The target is a DUF6795 domain-containing protein from Microbulbifer, possibly a single domain of it.

Target sequence: MSNLNPLKACTFSEMQISLFFDGKPATGAKITRTIEWRKEHIDEFTADGNGQVTLPAEFENYYLKFFPMEFVSAQFLTVQYEGKEYEIWNYAKRNTELNSEMDGEPLKLSCELTSESITTRAFGSILGTRCTLPQES

Starting minibinder sequence: DIEEFERKLAEYFRYMALFEEVQKEADEYYKRERGDEGSRGRLRVLRDLSNKLARNMARLQREMAEILDQ

In silico complex, binder last:
Amino acid sequence: MSNLNPLKACTFSEMQISLFFDGKPATGAKITRTIEWRKEHIDEFTADGNGQVTLPAEFENYYLKFFPMEFVSAQFLTVQYEGKEYEIWNYAKRNTELNSEMDGEPLKLSCELTSESITTRAFGSILGTRCTLPQES
Amino acid sequence: DIEEFERKLAEYFRYMALFEEVQKEADEYYKRERGDEGSRGRLRVLRDLSNKLARNMARLQREMAEILDQ
């Protein structure tokens, strides 16, 4: 039997995000998520009264065995808060596994909108973020 | 249809090669002293380019899959 442990790629791992503006919860902030791998997936989320929001994982069918092509999922998160827009996440996920963005660690992120965005190479692809990164294990 | 597929595949590999070069250049700037304004500016440009290249690769994969489904 063709083993179909499904050829599904995780295009975006679940993120539990706490949003802050100048140290206070960014209540009601809207996050626009854009994910692109074969399909463009755009959705919106709203932070609750504590500035918290969960962005669910997304999966797509993976046809690599039919093409000599690599998996690269483009991920982009922007936050709209009090009339301004802040980029908090810009990453190209190169591994189909859940949580590979942070080397297997769950993505629990705290993001201060007033802080400067940083760019790092610590996680296998170029990551731009305003979020505090988890400790390396 | 075959010719169109082959043109898209060639374009995909060109984008993939550029994407890999962007990763290598980012590694070089990231190894420099972090906090340096020039390096941070360059890394931001490379980050944005990396994402755009990934999006183009995704588009081409979709278009090629559509051709194969004809």
């Amino acid at each position: 039997m063709s083993n179909l442990n499904p050829l599904k790629a995780c295009t975006f791992s679940e993120m539990q995000i706490s949003l802050f503006f100048d140290g206070k919860p960014a209540t009601g902030a809207k996050i626009t998520r854009t994910i692109e791998w074969r399909k463009e997936h755009i959705d919106e989320f709203t932070a609750d009264g504590n500035g918290q929001v969960t962005l669910p994982a997304e999966f797509e069918n993976y046809y690599l065995k039919f093409f000599p092509m690599e998996f690269v999922s483009a991920q982009f998160l922007t936050v709209q808060y009090e009339g301004k827009e802040y980029e908090i996440w810009n990453y190209a996920k190169r591994n189909t596994e859940l949580n590979s963005e942070m080397d297997g660690e769950p993505l629990k992120l705290s993001c201060e909108l007033t802080s400067e965005s940083i760019t790092t190479r610590a996680f296998g692809s170029i990551l731009g973020t305003r979020c505090t990164l988890p400790q390396e294990s | 249809d075959i010719e169109e597929f082959e043109r898209k595949l060639a374009e995909y590999f060109r984008y993939m090669a550029l994407f890999e070069e962007v990763q290598k250049e980012a590694d070089e700037y990231y190894k420099r002293e972090r906090g340096d304004e020039g390096s941070r500016g360059r890394l931001r440009v490379l980050r944005d380019l990396s994402n755009k290249l990934a999006r183009n690769m995704a588009r081409l994969q979709r278009e090629m899959a559509e051709i194969l489904d004809q």

All structures and binding effects described here were computed, and none was measured.

## Step 1: Arg55Glu

Arg55, on the binder's second helix, lay against the target's Glu36. Replacing it with glutamate was predicted to diminish binding, and the starting sequence remained the working design. The variant could not be placed on the target with confidence, so its contacts are unknown. Putting a negative charge beside Glu36 probably caused repulsion.

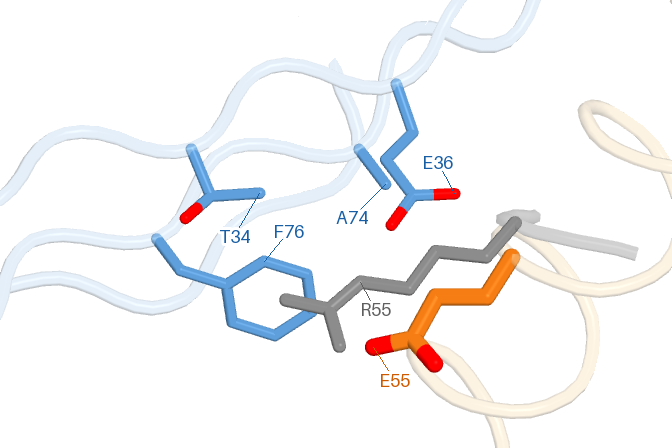
Arg55Glu near target Thr34, Glu36, Ala74 and Phe76, with the old side chain gray, the new one orange and target residues blue. Each close-up shows one of several predicted models, with close polar atoms joined by dashes; the text counts only contacts that most of the models share.

## Step 2: Asp48Ser

On the same helix, Asp48 hydrogen-bonded to the target's Asn90 but sat near the like-charged Glu87. With serine there, the modelled interaction was essentially unchanged, and the replacement was not kept. Ser48 made no lasting contact, while the binder's Arg47 gained a hydrogen bond to the backbone of target Ile118. Losing a hydrogen bond and relieving a repulsion may have cancelled out.

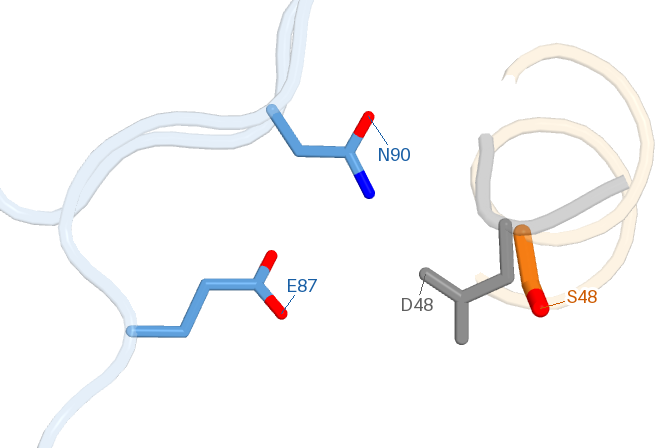
Asp48Ser with target Glu87 and Asn90.

## Step 3: Gln61Leu

Further along the second helix, Gln61 hydrogen-bonded to the target's Trp37 and the backbone of Glu70, and rested on Arg38 and Met69. Leucine in its place was predicted to boost binding and entered the working design. Leu61 gave up the hydrogen bonds but packed against target Trp37, Arg38, Leu64 and Met69. These side chains offer plenty of nonpolar surface, which a leucine probably covered better than a polar amide did.

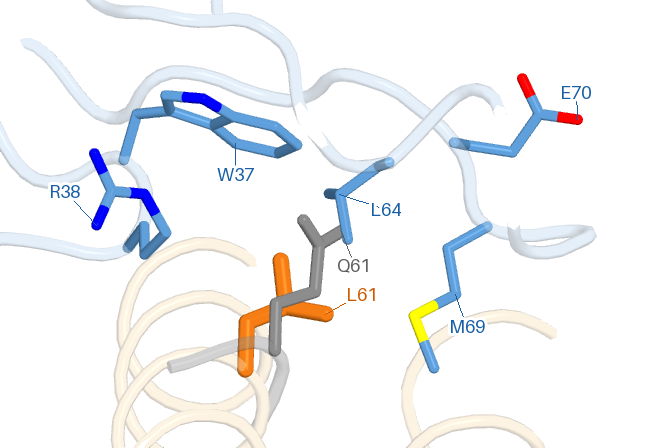
Gln61Leu among target Trp37, Arg38, Leu64, Met69 and Glu70.

## Step 4: Gln23Leu

In the binder's first helix, Gln23 formed a hydrogen bond with the target's Arg121. Its replacement by leucine was computed to be about neutral, so the glutamine stayed. Leu23 nestled against target Arg94, Arg121, Ser125 and Ile126, and its backbone hydrogen-bonded to Arg121. The added packing seems only to have made up for the lost polar side chain.

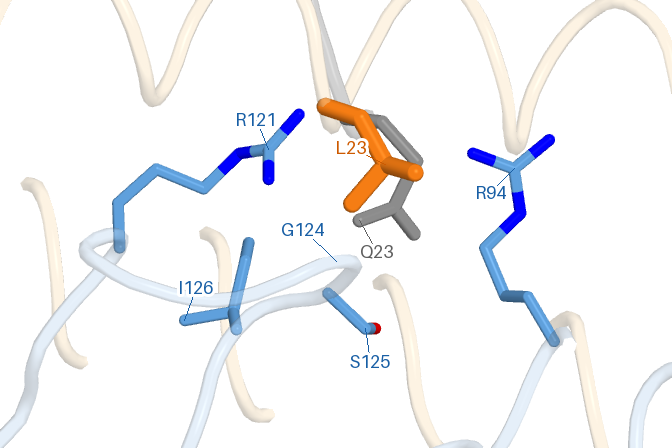
Gln23Leu with target Arg94, Arg121, Gly124, Ser125 and Ile126.

## Step 5: Tyr12Phe

Tyr12, also in the first helix, leaned on the target's Met69 and hydrogen-bonded to the backbone of Glu70. Changing it to phenylalanine made the modelled interaction much weaker, and tyrosine was retained. The ring still met Met69, but the hydrogen bond was gone, as was the contact between binder Met64 and Met69. Since the two residues differ only by a hydroxyl, that group probably anchored the binder to this target loop.

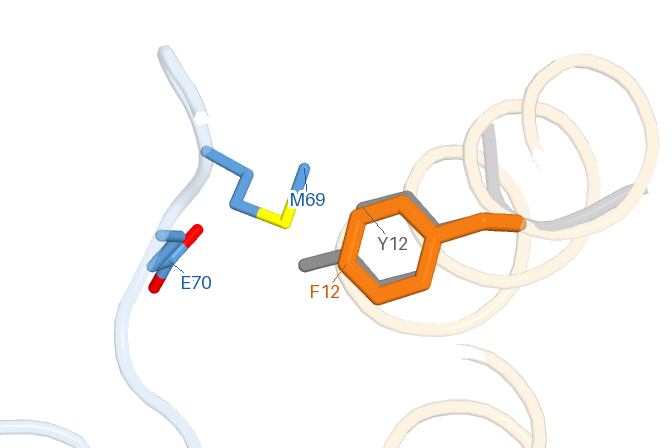
Tyr12Phe beside target Met69 and Glu70.

## Step 6: Asp48Glu

This step lengthened Asp48, the binder residue that bonded to the target's Asn90 and lay near Glu87, to glutamate. The replacement was computed to be favorable and joined Leu61 in the working design. Glu48 had no persistent contact with the target, but the neighboring binder Arg47 now hydrogen-bonded to Asn90. Relief from Glu87 is unlikely to be the whole explanation, since serine had offered that too. The longer side chain may have helped position Arg47, or simply suited the helix better.

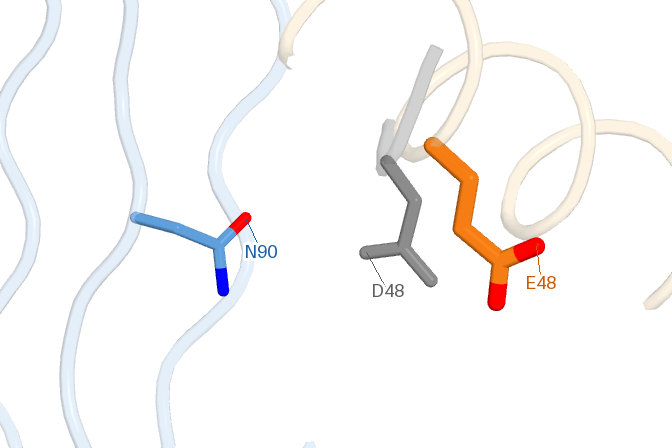
Asp48Glu near target Asn90.

## Step 7: Leu18Met

Leu18 sat in the binder's first helix without any regular contact with the target. Methionine there left predicted binding about where it was, and was not adopted. Met18 also stayed clear of the target, as one might expect for a conservative exchange outside the interface.

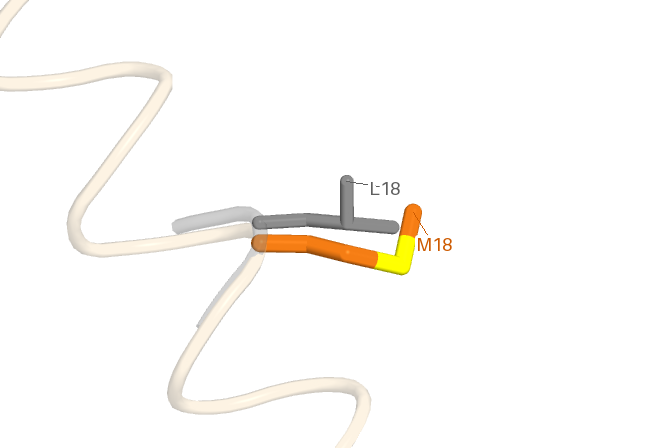
Leu18Met, with no target residue near enough to be drawn.

## Step 8: Gln23Leu

Binder Gln23, still hydrogen-bonded to the target's Arg121, was again replaced by leucine, now with Glu48 present. The modelled interaction got weaker, and the working design kept its glutamine. Leu23 packed against target Arg94, Arg121 and Ile126 and again bonded to Arg121 through its backbone, but binder Arg47 lost its hydrogen bond to Asn90. That bond had arrived with Glu48, which may be why a previously neutral replacement now carried a cost.

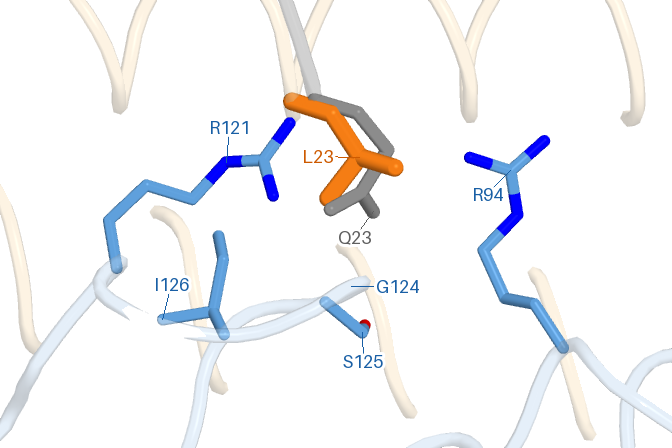
Gln23Leu in the Glu48 background, with target Arg94, Arg121, Gly124, Ser125 and Ile126.

## Step 9: Leu61Ser

The binder's Leu61, seated among the target's Trp37, Arg38, Leu64 and Met69, was changed to serine. This was predicted to diminish binding sharply and was discarded. Ser61 only grazed Trp37, Arg38 and Met69, and farther off, binder Gln23 and Arg47 lost their hydrogen bonds to Arg121 and Asn90. Serine was probably too small and polar to fill the site.

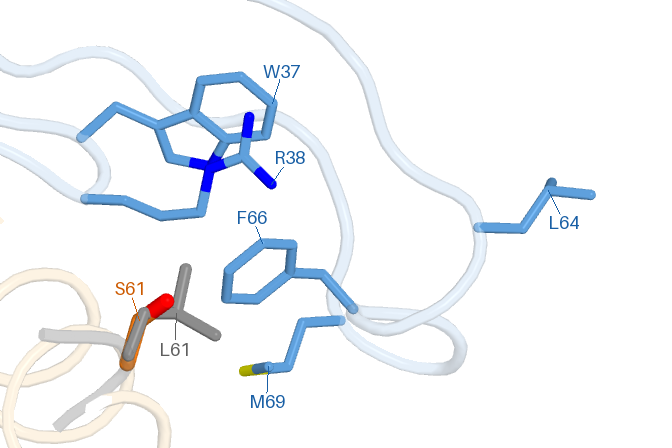
Leu61Ser with target Trp37, Arg38, Leu64, Phe66 and Met69.

## Step 10: Leu61Arg

Next, arginine took the place of binder Leu61 in the same largely nonpolar site. The replacement was computed to be strongly unfavorable, so leucine remained. Arg61 hydrogen-bonded to the backbones of target Trp37 and Val72 and lay against Trp37, Arg38 and Met69, but missed Leu64. The new bonds apparently could not pay for placing a positive charge among nonpolar groups and next to Arg38.

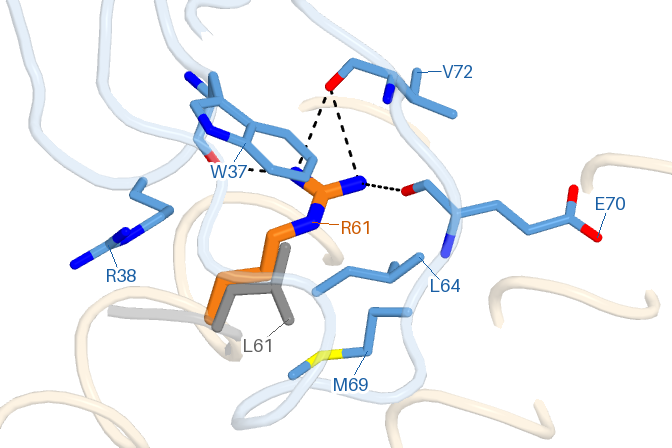
Leu61Arg with target Trp37, Arg38, Leu64, Met69, Glu70 and Val72.

## Step 11: Glu20Tyr

Glu20, in the binder's first helix, formed a salt bridge with the target's Arg94 while lying close to the like-charged Glu70. Tyrosine at this position was predicted to diminish binding and was not carried forward. Tyr20 packed against Glu70 and hydrogen-bonded to it, but the salt bridge disappeared, and binder Tyr30 lost its hold on target Thr120. The attraction to Arg94 seems to have been worth more than relief from Glu70.

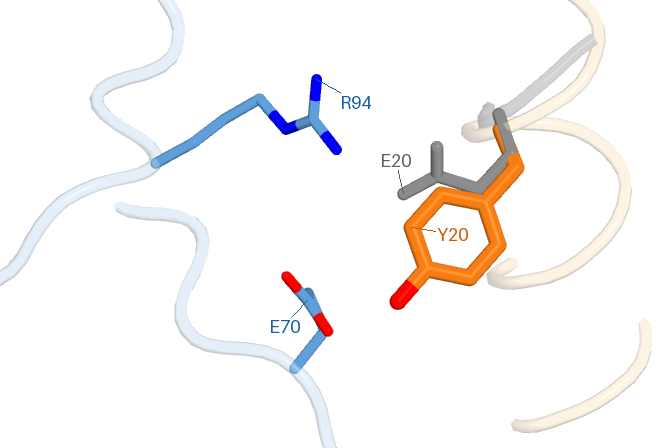
Glu20Tyr with target Glu70 and Arg94.

## Step 12: Phe19Val

The adjacent binder residue, Phe19, rested on the target's Val72, Ala92 and Arg94. When it became valine, the modelled interaction got far weaker, and the working design stood. No reliable bound arrangement emerged for the variant. Valine was probably too short to cover the patch that the ring had occupied, and its branching near the backbone also suits helices poorly.

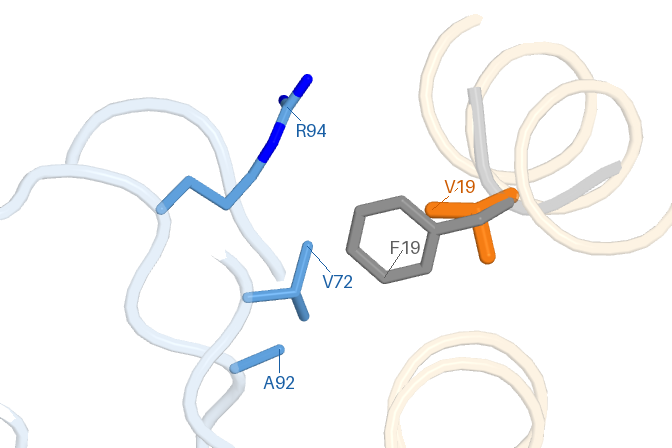
Phe19Val laid onto the earlier design's pose, with target Val72, Ala92 and Arg94.

## Step 13: Arg47Gly

From the binder's second helix, Arg47 hydrogen-bonded to the target's Asn90 and Thr119 and stretched across Thr119, Ile126 and Gly128. Glycine here was computed to be unfavorable, and the arginine was kept. Gly47 made only glancing contact with Asn90 and Ile126, while binder Asn51 and Arg55 came away from target Phe76. The likely cause was the loss of both a polar tip and a long packing surface, perhaps along with a looser helix.

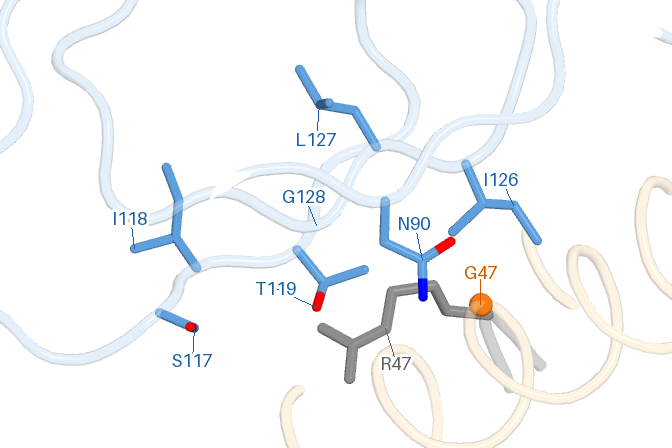
Arg47Gly with target Asn90, Ser117, Ile118, Thr119, Ile126, Leu127 and Gly128.

## Step 14: Leu61Met

Here methionine replaced binder Leu61, which packed against the target's Trp37, Arg38, Leu64 and Met69. Predicted binding was greatly diminished, and leucine was retained. Met61 still met Trp37, Arg38 and Met69 but not Leu64, and binder Asn51 and Arg55 lost touch with target Phe76. Nonpolar character alone was evidently not enough. Of the residues tried here, only leucine packed against Leu64, suggesting that its branched shape mattered, although the contacts hardly account for so large a drop.

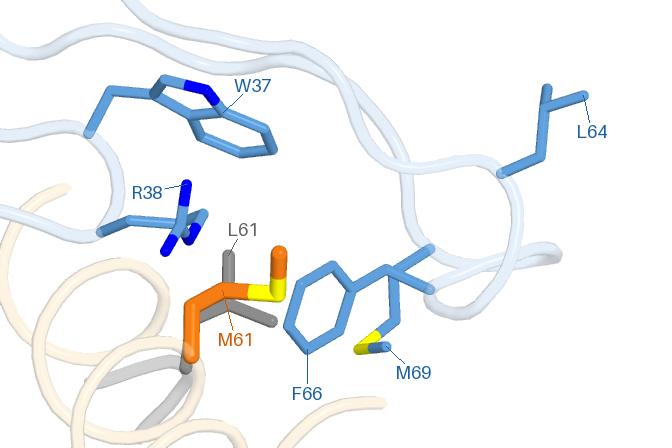
Leu61Met with target Trp37, Arg38, Leu64, Phe66 and Met69.

## Step 15: Met64Ile

Toward the end of the binder's second helix, Met64 just brushed the target's Met69. Isoleucine made no appreciable difference to the modelled interaction and was not taken up. Ile64 touched Met69 equally lightly, so this peripheral position probably contributed little with either side chain.

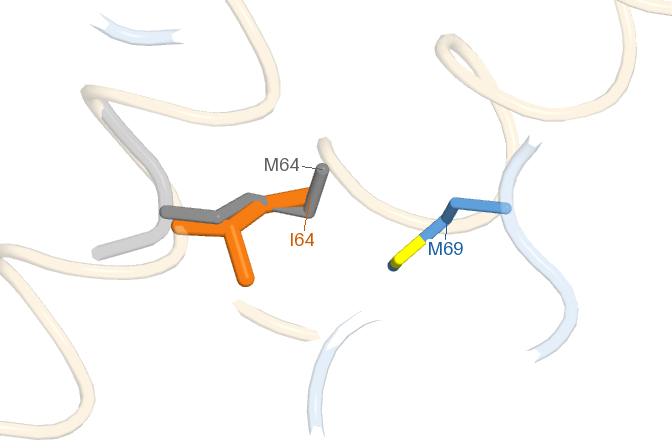
Met64Ile near target Met69.

## Step 16: Arg62Leu

The binder's Arg62 lay alongside the target's Arg38. Exchanging it for leucine was computed to be highly unfavorable, so arginine stayed. Leu62 still packed against Arg38, but binder Arg55 lost a salt bridge to target Glu36, and Tyr30 and Arg47 lost hydrogen bonds to Thr120 and Asn90. The local contact does not explain the result, though the distant losses hint that the whole binder sat differently.

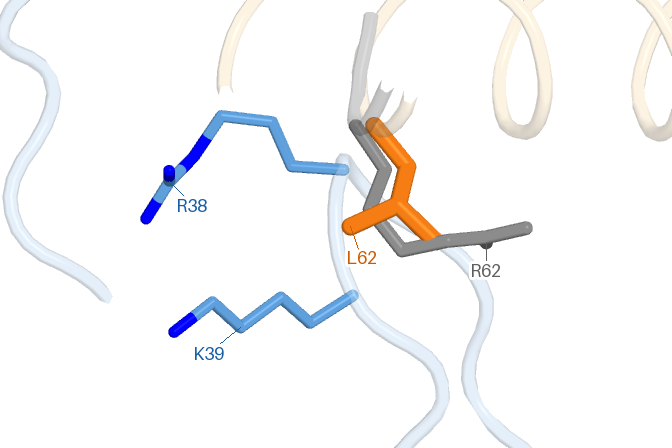
Arg62Leu beside target Arg38 and Lys39.

## Step 17: Arg44Ala

Arg44, early in the binder's second helix, made only marginal contact with the target's Thr119. Trimming it to alanine was predicted to boost binding, and the replacement entered the working design. Ala44 packed against Thr119, and Asp36 in the binder's loop gained packing and a hydrogen bond with target Thr120, although binder Tyr30 no longer packed against that threonine. Removing a bulky side chain probably let the helix and loop settle closer to this target strand.

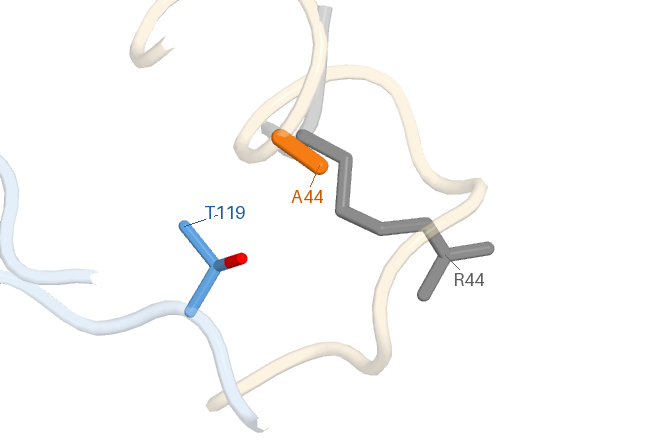
Arg44Ala beside target Thr119.

## The final design and what the target favors

The best design carried Arg44Ala, Asp48Glu and Gln61Leu. Its modelled interaction was much stronger than that of the starting design, and its interface was predicted with confidence.

Final sequence: DIEEFERKLAEYFRYMALFEEVQKEADEYYKRERGDEGSRGRLAVLRELSNKLARNMARLLREMAEILDQ

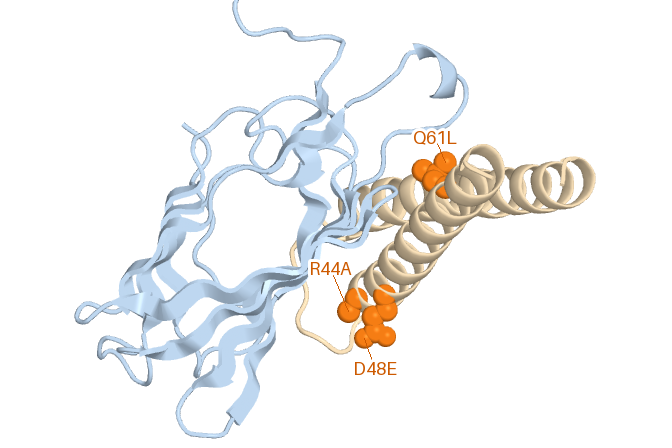
The final complex, with the target pale blue, the binder pale orange and the side chains that differ from the start as orange spheres.

On the binder's first helix, the predictions favor a large aromatic ring at position 19 over the target's Val72, Ala92 and Arg94, and a tyrosine at 12 whose hydroxyl can reach the backbone of Glu70. They also favor glutamate at 20 to pair with target Arg94, and glutamine over leucine at 23, beside Arg121.

On the second helix, they favor leucine specifically at 61, against the target's Trp37, Arg38, Leu64 and Met69. Arginine is preferred at 47, bridging target Asn90 and Thr119, at 55, facing Glu36, and for less clear reasons at 62. A small side chain suits position 44, next to target Thr119, and glutamate suits 48 despite making no steady contact. Positions 18 and 64 tolerated the conservative replacements tried.

The predictions argue against a negative charge facing target Glu36, against shrinking binder Phe19 or Arg47, and against serine, arginine or methionine at 61. They also call for caution with modest-looking changes at the interface, since removing the hydroxyl of binder Tyr12 or reshaping the nonpolar side chain at 61 each carried a large computed cost.